Reading the interface of a minibinder against a ribosomal-protein-alanine N-acetyltransferase

The starting design is a 72-residue minibinder that lays two helices against our target, a ribosomal-protein-alanine N-acetyltransferase from Sphingomonadales. Nothing here has been tested at the bench: the structures and all effects on binding are a model's predictions.

Target sequence: MTPGLTLKTYEEGERNAMSDAMEIMGRAFDPAFGEAWTLPQLAGVMTMPGTWLTIARIDAAPVGFALVRSVLDECELLLLAVSPLWRGRGIGEALLLDSLRTARRRGITSMNLEVRASNTAIRLYEKAGFEYVHRRPGYYRGNDGQLHDALSFRIDMLR

Starting design: MSKKLRDFIKELLKSMFHFLLRFMQIFDKEDYPDDDDDDDPDYEEYEEIRQFFRALYKQFYEKAVKILKEDR

The predicted pose of the binder on its target:
Amino acid sequence: MTPGLTLKTYEEGERNAMSDAMEIMGRAFDPAFGEAWTLPQLAGVMTMPGTWLTIARIDAAPVGFALVRSVLDECELLLLAVSPLWRGRGIGEALLLDSLRTARRRGITSMNLEVRASNTAIRLYEKAGFEYVHRRPGYYRGNDGQLHDALSFRIDMLR
Amino acid sequence: MSKKLRDFIKELLKSMFHFLLRFMQIFDKEDYPDDDDDDDPDYEEYEEIRQFFRALYKQFYEKAVKILKEDR
Repeated sequence: MTPGLTLKTYEEGERNAMSDAMEIMGRAFDPAFGEAWTLPQLAGVMTMPGTWLTIARIDAAPVGFALVRSVLDECELLLLAVSPLWRGRGIGEALLLDSLRTARRRGITSMNLEVRASNTAIRLYEKAGFEYVHRRPGYYRGNDGQLHDALSFRIDMLR
Repeated sequence: MSKKLRDFIKELLKSMFHFLLRFMQIFDKEDYPDDDDDDDPDYEEYEEIRQFFRALYKQFYEKAVKILKEDR
């Protein structure tokens, strides 16, 4: 258990939540892969129905976030990020499990995600029960021009 | 409601969302760094199209949820 960890879920673009997510966004993603979103991108997605953003905080300081989009009884984990200084303390797992609990409370029966094949978070997803579904060869182009496969994972939350 | 129609609506919404997400990633403001002037007509045209699709997605999503609630 990480002392002082709180999670709060936001729907529609509350400005405090987006600012906190953007602080983490700028630090959490390797710039070589171009995976970080801009504030206008995040704000645009947060105006769309069926989305929610969960911010993890340690004593009011933002340390991670998860962004989810739902359509009817299905959802997708769009982003999962933890500040580099706070990695290795179970925060990513807490965010993922909280997102799954939130989805279940909303009547959602499955969650999927897409991730670069070299992404180390794959181990976290597999530990949580996500199963590999599909590969798209060369789907992502990194900032260095290299192509990377996209892997799709899904977890079935029936019950 | 038939299972086929529900599945079609669900897949359509998912596809529209991903289209919008990719569209935003291709033509976001970071593709025009330090060039914030309004002289680029392609940027303004893409912004209008992006806003249109976002509104269309919201309307379709709300109608689909209403239909599914009325159809046990």

The binder's first helix runs from the target's Leu72, Asp73 and Glu74, past Val71 and Met48, to Trp37 and Gln41. Its second helix lies alongside, over the target's Gly44, Met48, Pro49, Val71 and Leu72. Each candidate is made from the best design so far and compared with it, and its substitutions are carried forward only if it ranks higher.

We begin with R6T/L20Q, which is predicted to be tolerated, with no real gain or loss. The binder's Arg6 only grazes the target's Leu72, so threonine has little contact to give up. Gln20 rests against the target's Met48 as leucine did, suggesting that this position can accept a polar side chain. The starting design stays in place.

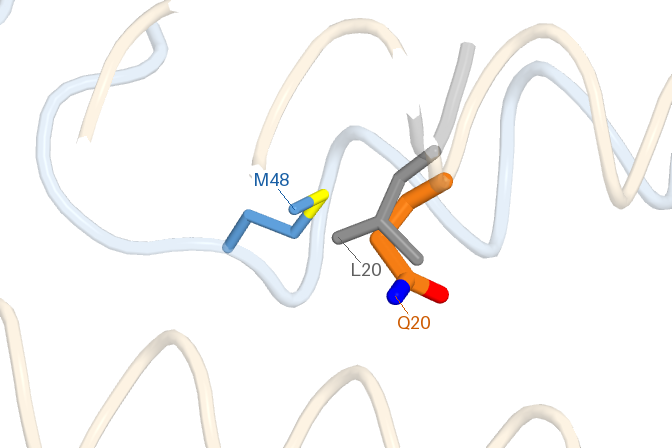
L20Q beside the target's Met48, with the old side chain in gray, the new one in orange and target residues in blue. Throughout, dashed lines are the polar contacts of just the one model drawn; the text follows the consensus of the predictions, so the two can differ.

Y57A/K58Y is strongly disfavored by the calculation. In the starting design, the binder's Tyr57 covers the target's Met48 and Pro49, and its Lys58 also leans on Pro49. The candidate cannot be placed reliably, so its new contacts are unknown. Removing a ring from this nonpolar patch is a plausible cost, though the bulk added next door may also matter.

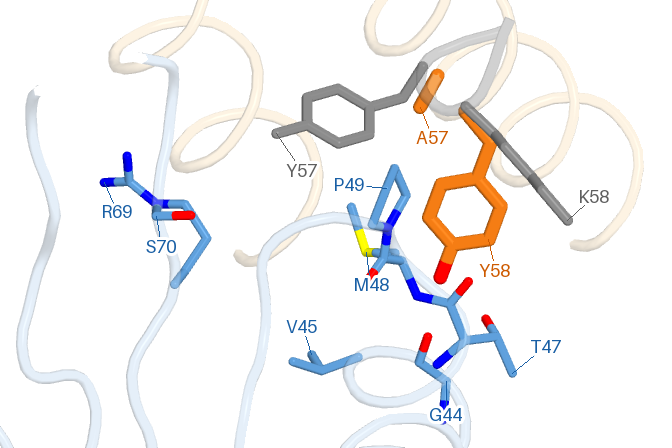
Y57A/K58Y overlaid on the earlier design's pose, near the target's Thr47, Met48, Pro49 and Arg69.

F17V/L68Y is expected to hurt, and leaves the binder's position uncertain. The original Phe17 nestles among the target's Val45, Met48, Arg69 and Leu78, while the binder's Leu68 touches the target's Leu72. Valine is short and branched near the backbone, and probably cannot fill the space the ring occupied. We cannot separate that effect from the tyrosine's.

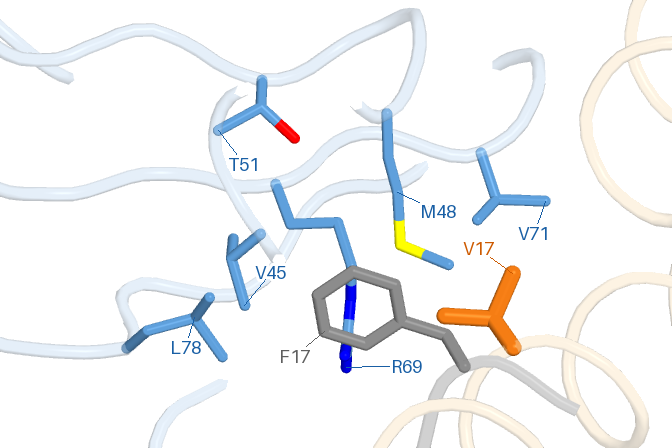
F17V among the target's Val45, Met48, Arg69 and Leu78.

With H18D/F53A, the calculation finds essentially no difference. The binder's His18 hydrogen-bonds to the target's Glu76, whereas Asp18 forms a salt bridge with the target's Arg69. Opposite charges lie close together here, so one polar partnership may simply replace another. Binder position 53 has no lasting target contact as either residue. Neither substitution is kept.

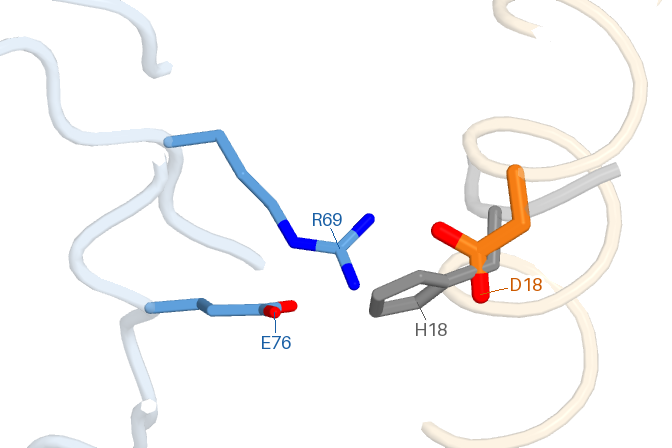
H18D with the target's Arg69 and Glu76.

K14Q/F17Q is inferior by the score. The binder's Lys14 lies against the target's Val71 and pairs with its Glu74. Glutamine removes that positive charge and, at position 17, puts an amide into largely nonpolar surroundings. Either could be costly, and the model offers no dependable arrangement to tell us which.

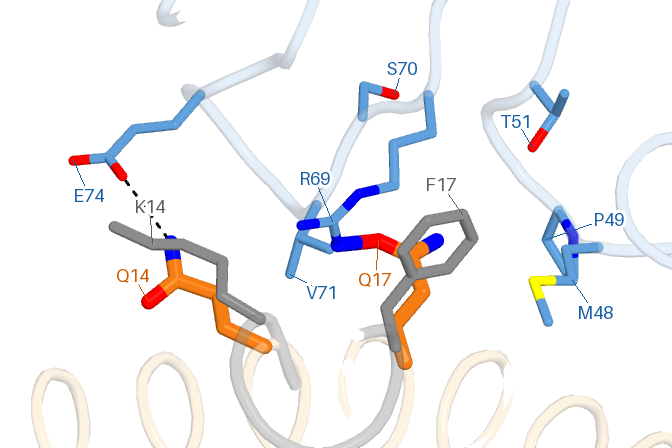
K14Q/F17Q near the target's Met48, Arg69, Val71 and Glu74.

Q25R/Y61A is predicted to be damaging, and its placement is unresolved. The binder's Gln25 only brushes the target's Trp37 and Gln41, but its Tyr61 spans the target's Pro49 and Val71. Aromatic rings sit well against proline and valine, making the lost tyrosine the likelier explanation, though this pair does not isolate it.

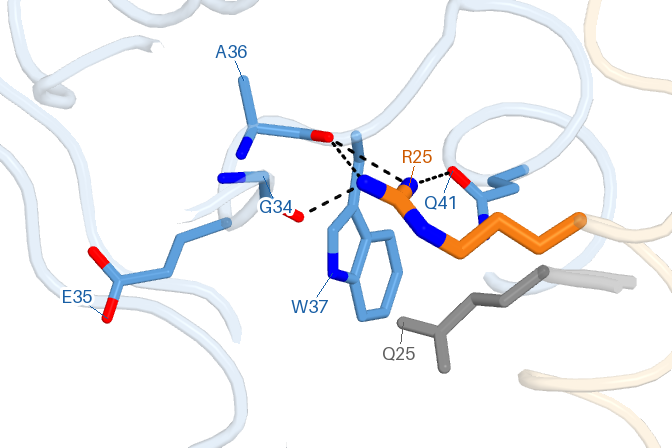
Q25R beside the target's Trp37 and Gln41.

The calculation disfavors K10I/L21I and settles on no clear binding geometry. The binder's Lys10 lies along the target's Leu72 and forms salt bridges with Asp73 and Glu74, which isoleucine cannot do. The binder's Leu21 meets the target's Trp37, and moving the side-chain branch nearer the backbone may spoil that fit. For now, both explanations remain open.

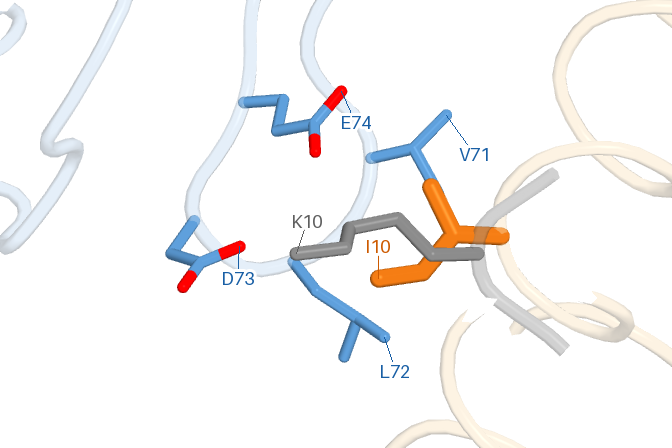
K10I near the target's Val71, Leu72, Asp73 and Glu74.

K10F/Q25I/Y61D is expected to hurt a great deal. Binder position 10 again loses its charge, and position 25 trades an amide for a hydrocarbon. Aspartate replaces the ring that covered the target's Pro49 and Val71, and a carboxylate is expensive to bury against such residues. This is inference from the old contacts, since the new placement is unreliable.

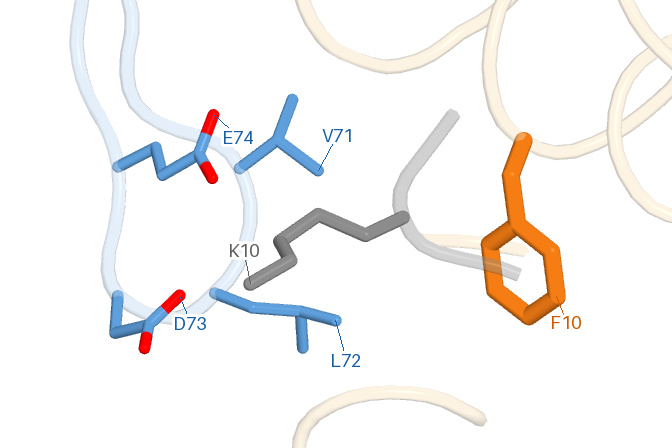
K10F superimposed on the earlier design's pose, with the target's Val71, Leu72, Asp73 and Glu74.

K14R/Q25K is predicted to be advantageous. The binder's Lys14 paired with the target's Glu74; the longer arginine instead reaches Glu76 and Glu114 and lies against Arg69. It also comes near like charges on the target's Arg69 and Arg136, which may offset some of the attraction. The binder's Lys25 makes fuller contact with the target's Gln41 than glutamine did, while its Glu11 no longer sits close to the similarly charged target Glu74. The gain belongs to the pair, and this candidate becomes the best design so far.

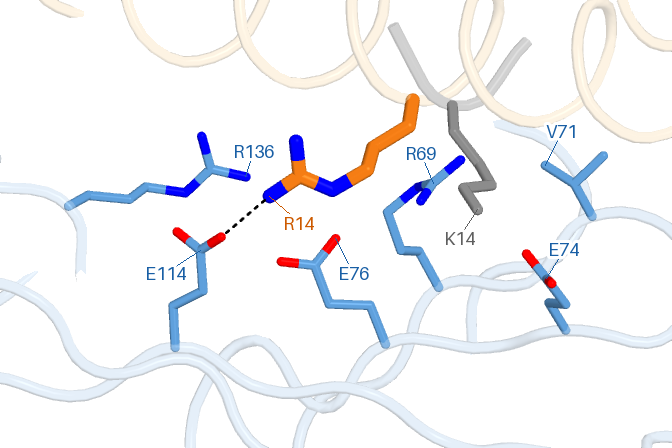
K14R among the target's Arg69, Glu74, Glu76, Glu114 and Arg136.

On this new background, F17L/M24G is markedly inferior by the score, with no trustworthy placement. Leucine keeps binder position 17 hydrophobic but lacks the broad face of the ring. Glycine removes the side chain that met the target's Gly44, and also tends to destabilize helices. Both fit and folding could suffer.

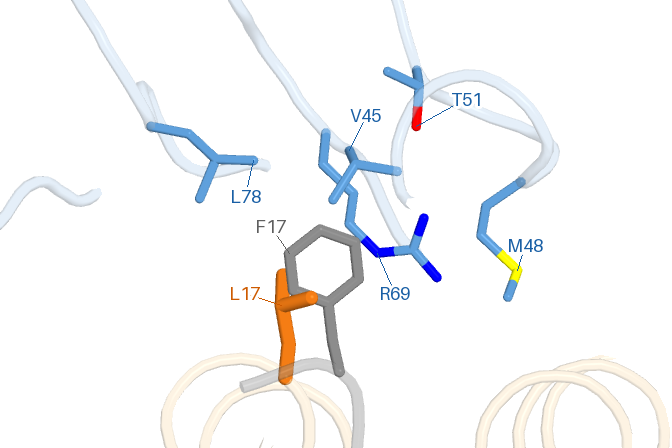
F17L with the target's Val45, Met48, Arg69 and Leu78.

R6L/F17L/L21M is predicted to be severely damaging. The binder's Arg6 is only marginally in touch with the target's Leu72 and Asp73, whereas its Leu21 rests on the target's Trp37 and Gln41. The new contacts cannot be read with confidence. Leucine at position 17 has now fared badly with different partners, which casts suspicion on it without clearing the others.

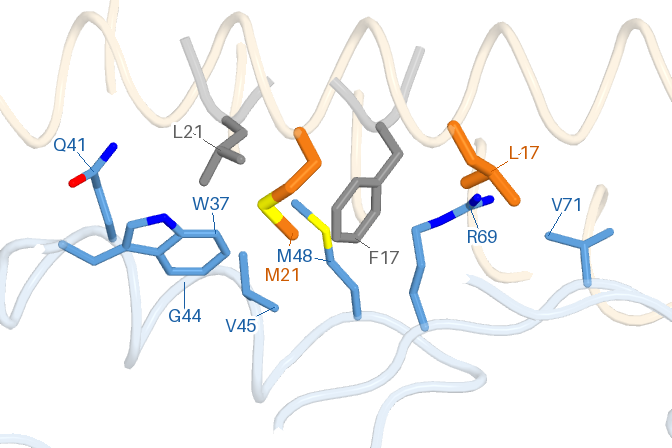
F17L/L21M laid over the earlier design's pose, near the target's Trp37, Gln41, Val45, Met48 and Arg69.

K10I/R54L/V65T is expected to help. The binder's Ile10 gives up the lysine's salt bridges but stays against the target's Leu72 and Glu74, and the binder's Arg6 now pairs with Glu74. On the second helix, Arg54 touched only the target's Gly44; leucine also meets Met48, a natural hydrophobic partner. The binder's Thr65 contacts the target's Leu72 as valine did. All three substitutions are carried forward.

K10I has now appeared in both a losing and a winning candidate, so the lysine's salt bridges are not indispensable. Its companions and background differ between the two, a reminder to judge substitutions in context.

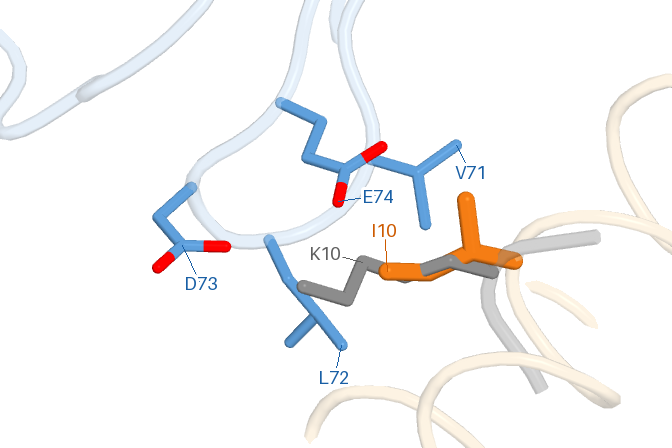
K10I against the target's Val71, Leu72, Asp73 and Glu74.

F17L/M24G, applied to the updated design, is again strongly disfavored. This time the contacts are readable. The binder's Leu17 keeps the target's Met48, Arg69 and Leu78 but no longer reaches Val45, and Gly24 scarcely meets the target's Gln41, where methionine had rested. The binder's Lys58 also loses the target's Pro49. Smaller side chains appear to leave the interface underfilled.

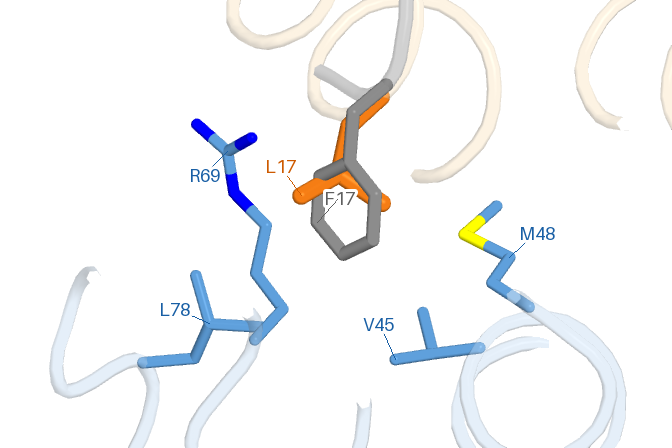
F17L among the target's Val45, Met48, Arg69 and Leu78.

R14D/F17K is expected to hurt badly, and the model cannot seat it with confidence. Aspartate puts a negative charge where the binder's Arg14 paired with the target's Glu76 and Glu114. Lysine brings a positive charge into the mostly nonpolar site of Phe17, beside the target's Arg69. Each could introduce repulsion.

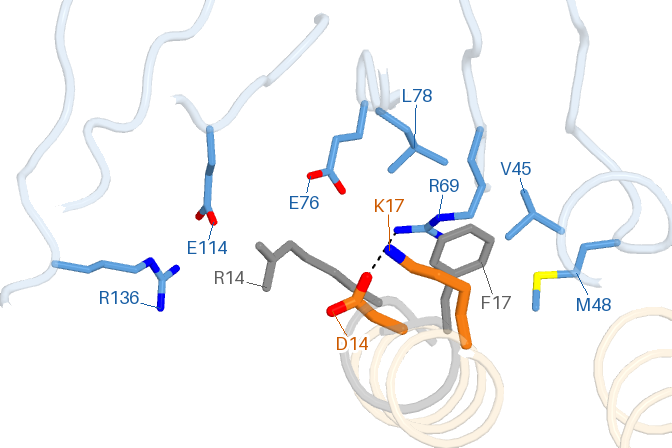
R14D/F17K near the target's Met48, Arg69, Glu76, Leu78 and Glu114.

R6Y/F17Y proves far inferior by the score. The binder's Tyr6 lies against the target's Leu72 and Glu74 and hydrogen-bonds to the backbone of Asp73, but forfeits the arginine's salt bridges to Asp73 and Glu74. The binder's Tyr17 keeps the same neighbors as phenylalanine, so contacts alone reveal no fault there. The lost charge pairing, or the cost of burying a hydroxyl, may be responsible.

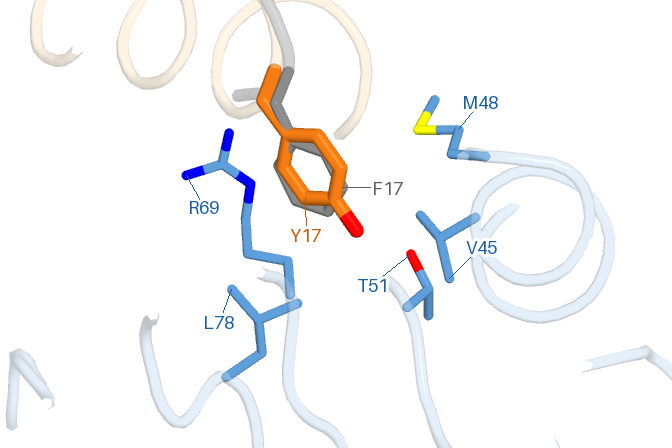
F17Y with the target's Val45, Met48, Thr51, Arg69 and Leu78.

R14S/L20G is predicted to be tolerated, leaving the ranking about level. The binder's Ser14 loses the salt bridges to the target's Glu76 and Glu114, and Gly20 loses contact with the target's Met48. Relief from repulsion by the target's Arg136 may compensate in part, but the contacts do not fully explain the result. We should therefore be wary of crediting the earlier K14R/Q25K gain to arginine alone. The best design so far keeps Arg14 and Leu20.

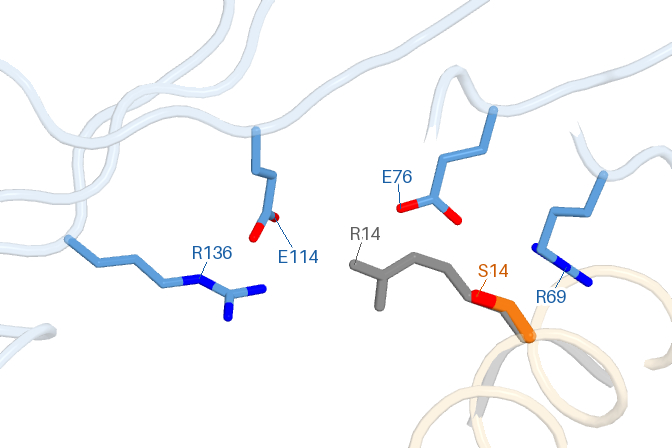
R14S near the target's Arg69, Glu76, Glu114 and Arg136.

F17Y/L21R/R50K is disfavored by the calculation. The binder's Tyr17 retains the ring's contacts and adds a hydrogen bond to the target's Thr51. Its Arg21 still meets the target's Trp37 but loses Gln41, and its Lys50 drops the arginine's hydrogen bond to the backbone of the target's Pro40. An added hydrogen bond is no guarantee of a better design, particularly when other contacts disappear.

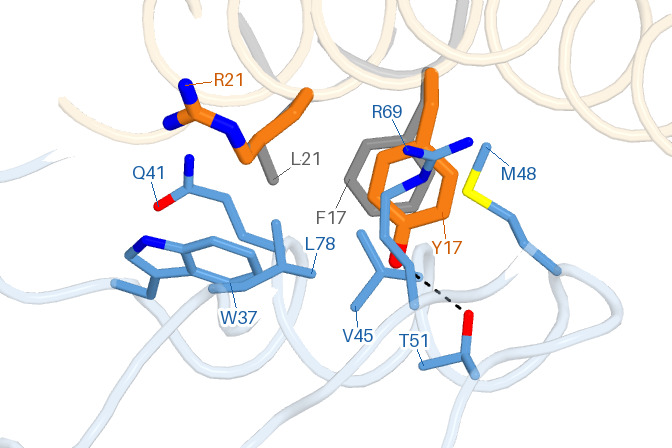
F17Y/L21R beside the target's Trp37, Gln41, Met48, Thr51 and Arg69.

R6K/M24Y/K58E is predicted to be highly damaging. The binder's Lys6 keeps the salt bridge to the target's Asp73 but not to Glu74, and its Glu58 only skims the target's Pro49, where lysine had rested. Tyr24 spreads over the target's Pro40, Gln41 and Gly44, more than methionine covered. Yet the binder's Arg50 and Leu54 lose their contacts with that same target helix, so the ring may be crowding its neighbors out.

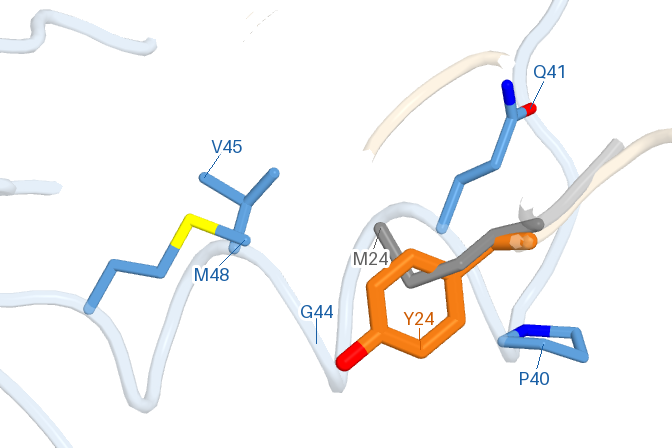
M24Y against the target's Pro40, Gln41 and Gly44.

D7R/L68F is favored by the calculation. The binder's Asp7 sat near the target's Glu74, negative against negative, and arginine turns that repulsion into a salt bridge. The binder's Phe68 keeps leucine's contact with the target's Leu72 and extends to Asp73. The binder's Ile9 and Tyr61 also gain contacts, with the target's Leu72 and Ser70 respectively, although some near Gly34, Pro40 and Gly44 are lost. Both substitutions look chemically well suited, and they are kept together.

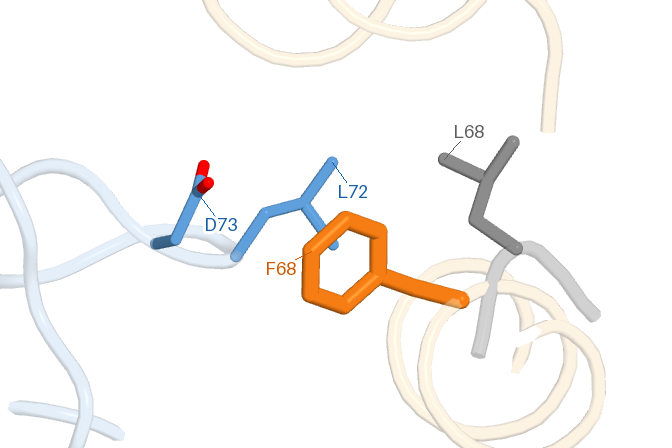
L68F beside the target's Leu72 and Asp73.

That candidate is the best overall, carrying D7R/K10I/K14R/Q25K/R54L/V65T/L68F. It ranks far above the starting design, and its interface is predicted with confidence.

Final design: MSKKLRRFIIELLRSMFHFLLRFMKIFDKEDYPDDDDDDDPDYEEYEEIRQFFLALYKQFYEKATKIFKEDR

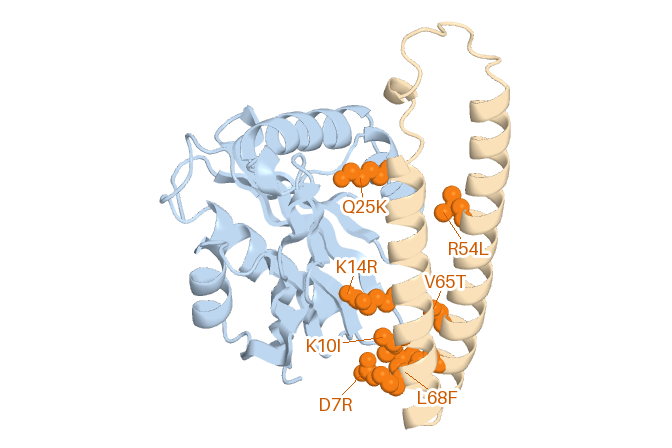
The whole final complex, with the target in pale blue, the binder in pale orange and side chains that differ from the start as orange spheres.

What, then, does this target want? The predictions favor a hydrophobic center, with binder Phe17 among the target's Val45, Met48, Arg69 and Leu78. Every candidate that made this residue smaller, more polar or charged ranks lower, although each carried other substitutions too. Around it, they favor keeping binder Tyr57 and Tyr61 over the target's Met48, Pro49 and Val71, and binder Leu21 and Met24 by the target's Trp37, Gln41 and Gly44. Leucine at binder position 54 suits the target's Met48, and isoleucine at 10 and phenylalanine at 68 suit its Leu72.

Near the target's Asp73 and Glu74, the predictions favor positive charge, supplied by binder Arg6 and Arg7. Binder Arg14 complements the target's Glu76 and Glu114 but appears replaceable by serine, and positions 18, 20 and 53 also have latitude. The things to avoid are acidic side chains facing the target's acidic residues, charge in the nonpolar center, loss of the aromatic rings, and either glycine or a bulky ring at binder position 24.